The target was a large polyvalent protein associated domain-containing protein from Enterobacteriaceae. Its binding site combined a face of β-strands with neighboring helices and loops, where aromatic and aliphatic side chains lay among several glutamates.

Target sequence: MNVKSVTEVDDAVVARVSEVLEFAFPGQKFEVLKVCDSGVYNMINVYWLDGPTEAEVRFITRAFEGKNGLRFVHESREFSNEFVQECIDRLRQKYGQSNVPLDVTVERYWKNDLWKIKTDRFPGNIEVAINEMGMETSKYRKVV

The starting design was an 87-residue minibinder that met this site with two helices and a strand: SQMERYARFLKKTLKFVLLKLPSVVLKNIEVVIHKGKPAVIVIISVGGEEKTVIVTPRHIHKLQIVKRVFDDPEKFIAKIEEILRQQ

All structures and outcomes were computed rather than measured, so each statement about binding is a prediction drawn from a modeled interface. Mutations always refer to the binder.

## Mutant 1: R5K/R8A

In the binder's first helix, Arg5 formed salt bridges with target Glu31 and Glu78 and lay against Tyr47, while binder Arg8 also paired with Glu78. Predicted binding was essentially unchanged by R5K/R8A, and the starting design was retained. Lys5 kept the Glu31 bridge and Ala8 made no lasting contact, suggesting that the Glu78 bridges were dispensable.

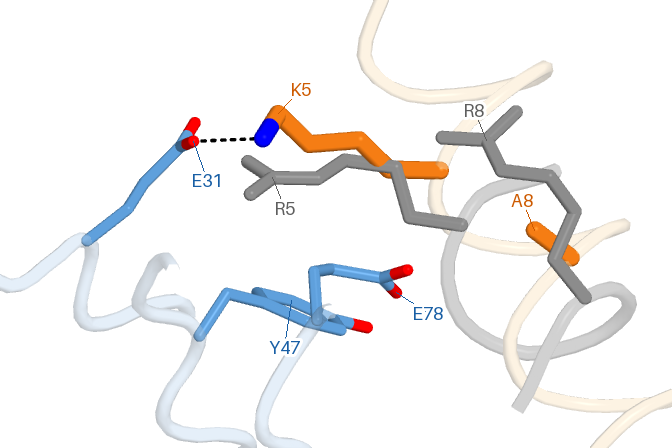
R5K/R8A is shown near target Glu31, Tyr47 and Glu78, with old side chains gray, new ones orange and target residues blue. The close-ups each come from a single predicted structure, whose polar contacts are dashed; the description keeps to bonds found in a majority of the models.

## Mutant 2: L18A

L18A shortened a first-helix leucine that had no stable contact with the target. The mutant was predicted to bind far more tightly and became the best design so far. Ala18 made no stable contact either, but the binder shifted. Its Gln2 gained a hydrogen bond to target Tyr47 and its Lys11 reached target Asn112, while hydrogen bonds to target Arg77 and His74 disappeared. Removing bulk may have let the binder settle differently.

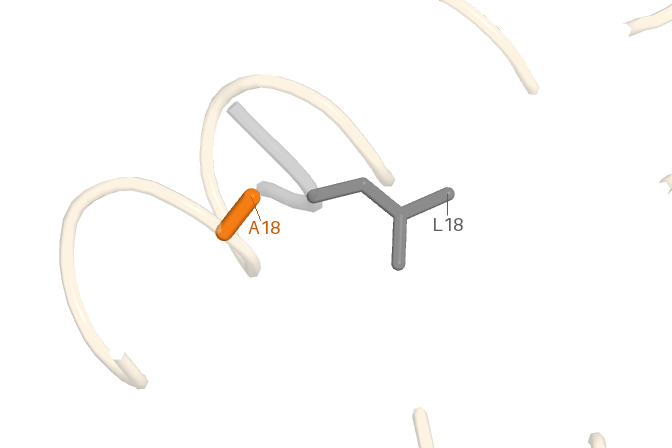
L18A is shown with no target residue close enough to draw.

## Mutant 3: K62V

K62V replaced a lysine in the second helix that rested against target Tyr41. It came out about level in the prediction and was not kept. Valine touched the same ring, so this contact apparently needed no positive charge.

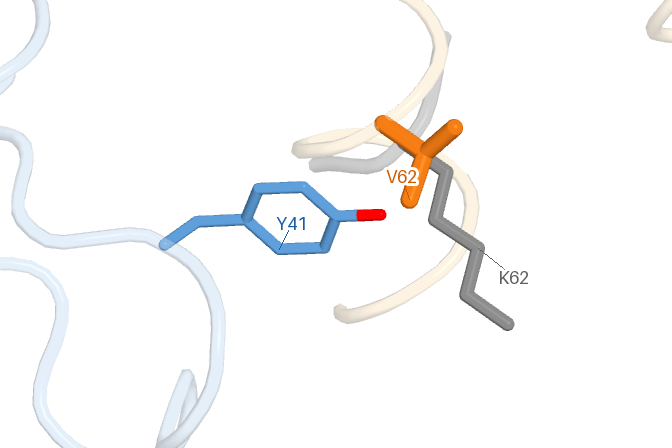
K62V is shown beside target Tyr41.

## Mutant 4: Q2H/I29E

Binder Gln2 hydrogen-bonded to target Tyr47, and Ile29, in the binder's first strand, grazed target Asn112. The calculation strongly disfavored Q2H/I29E, and it was dropped. The model could not place this mutant reliably. Losing the glutamine or introducing a charge on the strand could have been responsible.

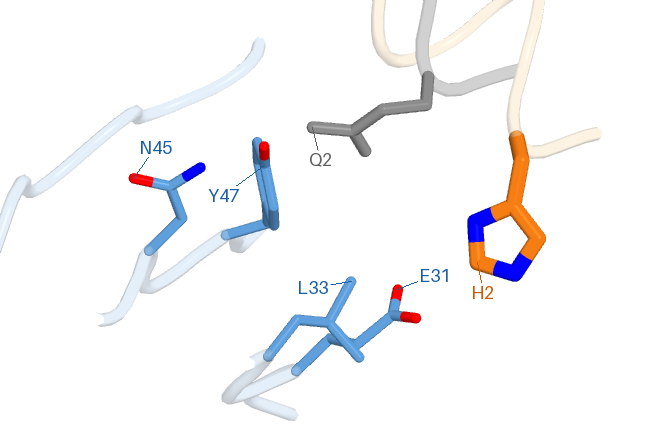
Q2H is shown near target Glu31, Leu33, Asn45 and Tyr47.

## Mutant 5: F16S/K62E

In the best design so far, first-helix Phe16 had no persistent target contact, and Lys62 leaned on target Tyr41. F16S/K62E was a better predicted binder and was carried forward. Ser16 brushed target Asn131, Glu132 and Met135, while Glu62 only skimmed Tyr41. Elsewhere, binder Lys11 gained contact with target Tyr109 and binder Lys12 regained a hydrogen bond to the target Arg77 backbone, although binder Arg5 lost its Glu78 bridge. The benefit may have been indirect and could not be assigned to either mutation.

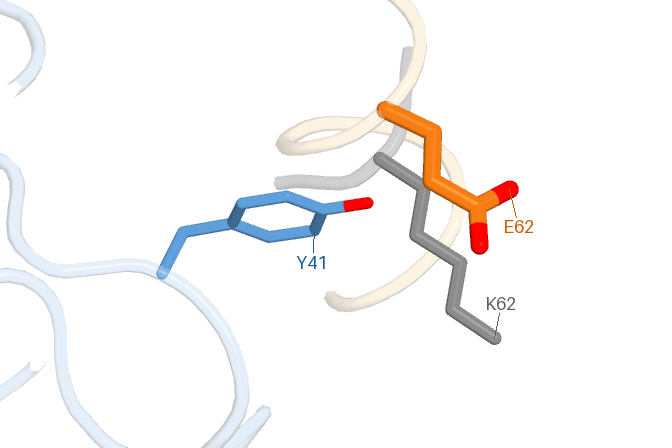
K62E is shown beside target Tyr41.

## Mutant 6: Q2W

Q2W put a large aromatic side chain in place of the glutamine bonded to target Tyr47. Predicted to bind much more weakly, the mutant was discarded. Trp2 found no steady partner, perhaps because its rigid indole could not fit where the slender glutamine had.

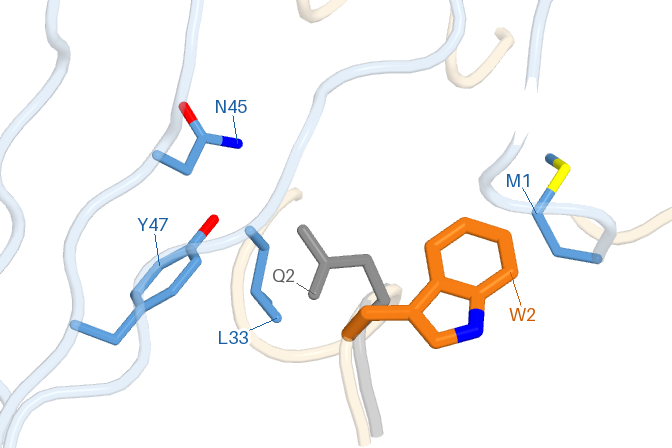
Q2W is shown near target Leu33, Asn45 and Tyr47.

## Mutant 7: R68G

Arg68, in the binder's second helix, bridged target Glu65 and Glu75, hydrogen-bonded to the Val73 backbone, and lay against Phe72 and Arg58. R68G made little difference to the prediction and was not adopted. Glycine retained none of these contacts. Relief of repulsion from the positive target Arg58 may have offset the loss.

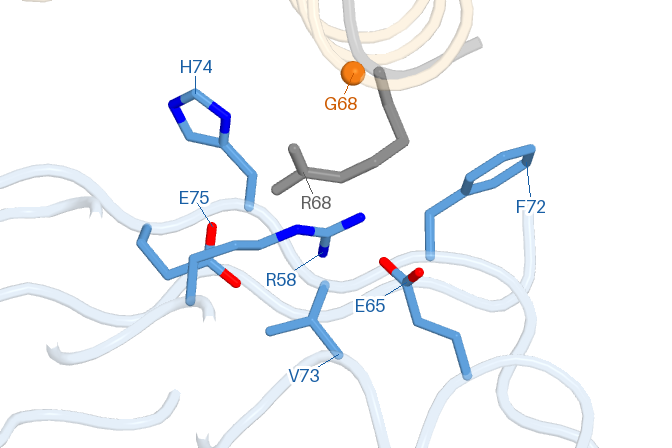
R68G is shown near target Arg58, Glu65, Phe72 and Glu75.

## Mutant 8: R58E/H61L

In the second helix, the binder's own Arg58 touched target Ser38, and its His61 touched target Val35. By the model, R58E/H61L was about as likely to bind as the best design so far, which stood. Glu58 lost the serine contact, whereas Leu61 still met Val35, a reasonable pairing of nonpolar groups.

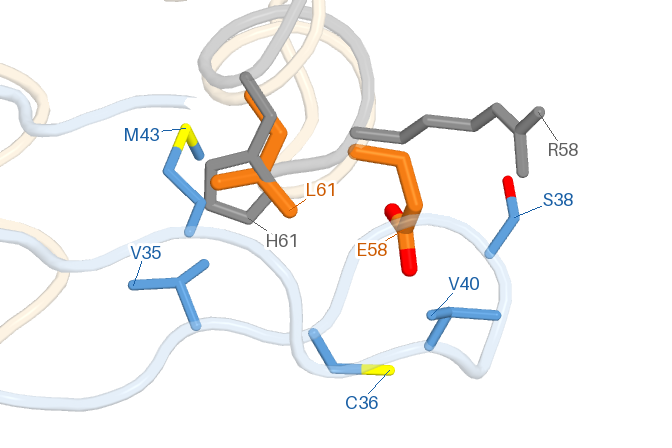
R58E/H61L is shown near target Val35, Ser38 and Met43.

## Mutant 9: R5Q/Y6I

Binder Arg5 paired with target Glu31 and lay on Tyr47, while binder Tyr6 lightly touched target Asn45 and Tyr47. R5Q/Y6I came out far behind in the prediction and was set aside. No dependable binding arrangement emerged. Glutamine could not preserve the salt bridge as lysine had, but removing the tyrosine may also have mattered.

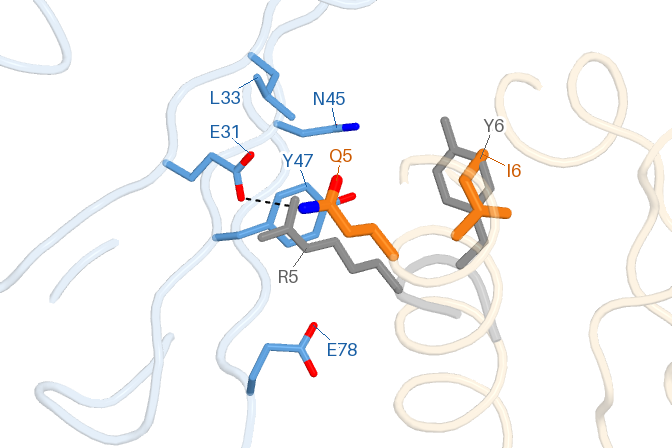
R5Q/Y6I is shown near target Glu31, Asn45 and Tyr47.

## Mutant 10: R5L/S16R

R5L/S16R replaced the same arginine together with the serine that brushed target Asn131, Glu132 and Met135. The result was a much poorer predicted binder and was not kept. Leu5 still touched target Tyr47 but could not bridge to Glu31, and Arg16 lay against target Met135. Binder Gln2 and Lys11 also lost hydrogen bonds. Loss of the charge at position 5 was again a plausible cause, although the second mutation prevented a firm conclusion.

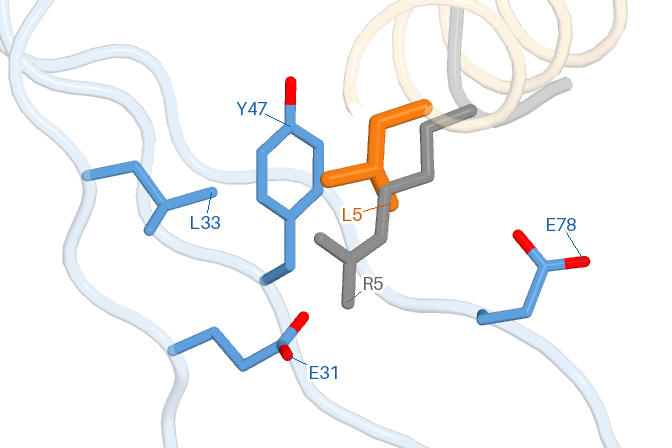
R5L is shown near target Glu31, Leu33, Tyr47 and Glu78.

## Mutant 11: K15L/I29V

Lys15, in the binder's first helix, lay across target Glu127, Val128 and Asn131, forming a salt bridge with Glu127. Binder Ile29 grazed target Asn112. K15L/I29V was strongly favored by the calculation and became the best design so far.

Leu15 covered the same three residues without the bridge, and Val29 made a backbone hydrogen bond to Asn112. Binder Asn28 also bonded to Asn112, and binder Leu19 reached target Pro123. Leucine may have suited the nonpolar surface around Val128, and the smaller valine may have let the strand approach, but neither was tested alone.

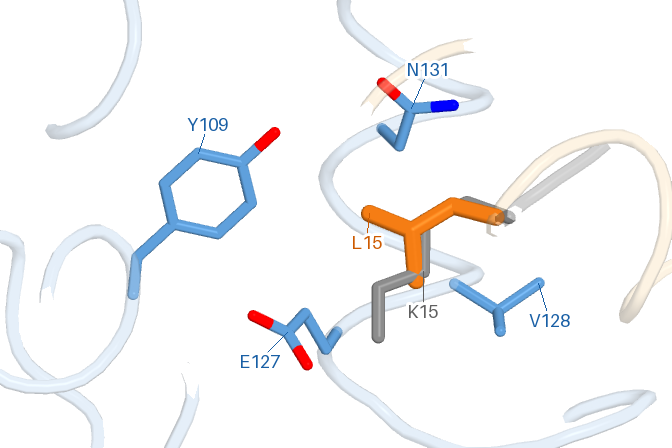
K15L is shown near target Tyr109, Glu127, Val128 and Asn131.

## Mutant 12: Q2M/H61F

Binder Gln2 bonded to target Tyr47, while binder His61 now touched target Val35 and Met43 and hydrogen-bonded to Asp37. Q2M/H61F left predicted binding about the same and was not carried forward. Met2 lay against target Leu33 and Tyr47, and Phe61 kept the histidine's neighbors. Nonpolar contact may have compensated for the lost hydrogen bonds.

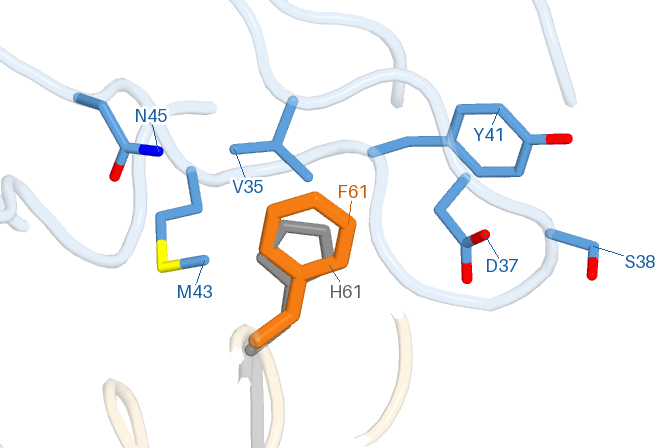
H61F is shown near target Val35, Asp37 and Met43.

## Mutant 13: R68K

R68K exchanged the arginine that bridged target Glu65 and Glu75 for another basic residue. The calculation showed no clear preference, so arginine stayed. Lysine reproduced its contacts, including the close approach to target Arg58, which probably explained the tie.

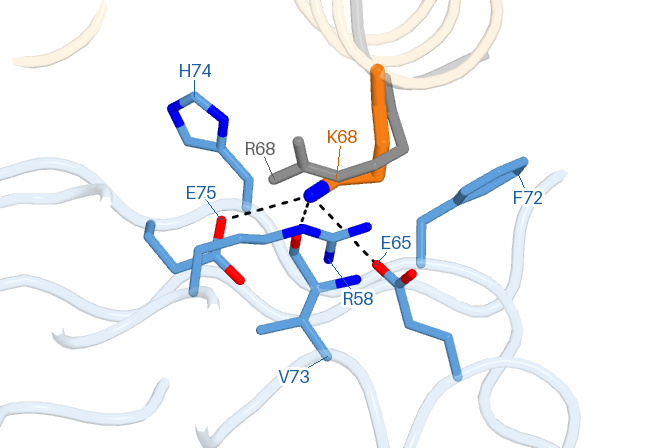
R68K is shown near target Arg58, Glu65, Phe72 and Glu75.

## Mutant 14: Q2I

Q2I replaced the glutamine that both touched and hydrogen-bonded to target Tyr47. This mutant came out roughly even in the prediction and was not retained. Ile2 stayed against the ring, and binder Arg5 regained its bridge to target Glu78. Together with the methionine and tryptophan variants, this suggested that contact with Tyr47 mattered more than the hydrogen bond itself.

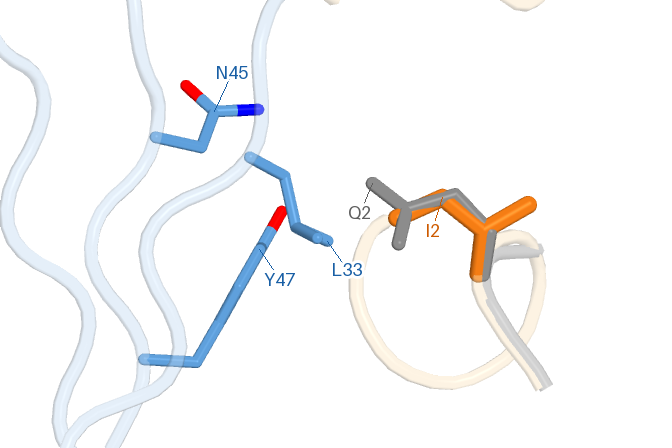
Q2I is shown near target Leu33, Asn45 and Tyr47.

## Mutant 15: N28Q/R68G

Asn28, on the binder's strand, hydrogen-bonded to target Asn112, and binder Arg68 still bridged target Glu65 and Glu75. N28Q/R68G was a comparable predicted binder, and neither mutation was kept. The longer Gln28 preserved the hydrogen bond, while Gly68 merely grazed target Arg58. Once more, the arginine appeared to offer little net benefit.

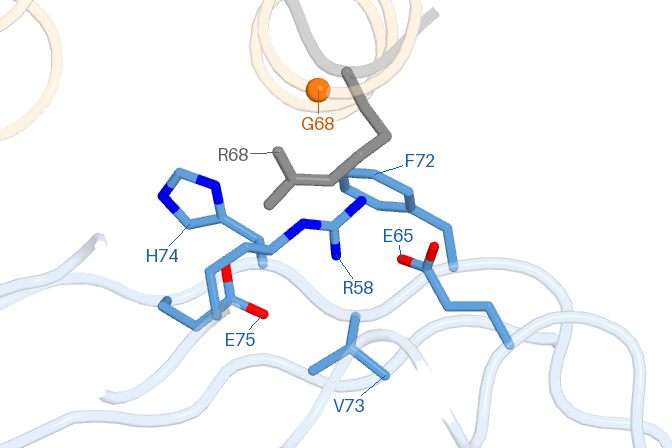
R68G is shown near target Arg58, Glu65, Phe72 and Glu75.

## Mutant 16: Q64M

Gln64, in the binder's second helix, sat against target Met43 and His74 and hydrogen-bonded to Asn45. Q64M was predicted to bind about as tightly and was not adopted. The similarly sized methionine kept both packing partners without the hydrogen bond, suggesting that filling the space was sufficient.

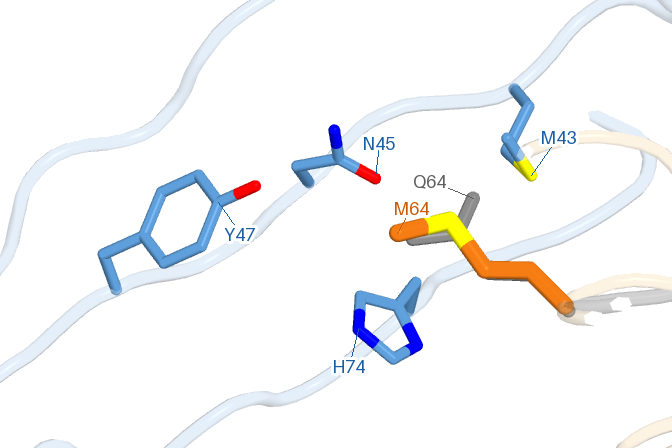
Q64M is shown near target Met43, Asn45, Tyr47 and His74.

## The design and its interface

The best design overall was mutant 11, which carried K15L/F16S/L18A/I29V/K62E and was predicted to bind far more tightly than the start, with a confidently modeled interface.

Final sequence: SQMERYARFLKKTLLSVALKLPSVVLKNVEVVIHKGKPAVIVIISVGGEEKTVIVTPRHIHELQIVKRVFDDPEKFIAKIEEILRQQ

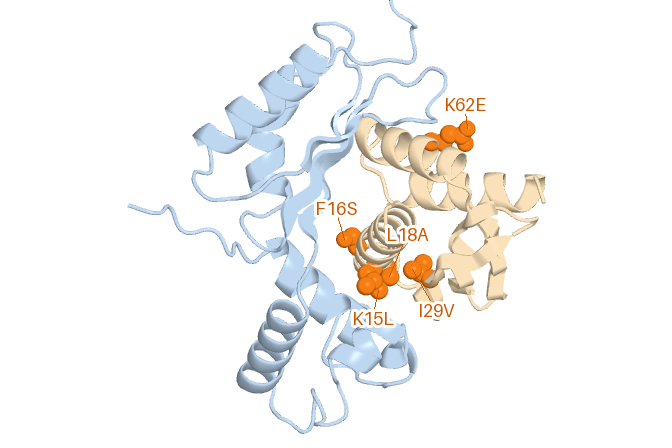
The final complex is shown with the target pale blue, the binder pale orange and side chains that differ from the start as orange spheres.

In the binder's first helix, the predictions favored a moderately sized residue at position 2 (glutamine, methionine or isoleucine) against target Tyr47, and a small alanine at position 18. Paired mutations pointed, less certainly, to a positive charge at position 5 beside target Glu31. Leucine at 15, against target Val128, was favored together with valine at 29, whose backbone bonded to target Asn112. Serine at 16 and glutamate at 62 were likewise favored as a pair.

The second helix was more permissive in the model. Binder positions 61 and 64 accepted polar or nonpolar side chains that maintained contact around target Val35, Met43 and His74, and the salt bridges from position 68 were optional. The predictions argued against tryptophan at position 2, the Q2H/I29E combination, and both pairs that removed the positive charge at position 5.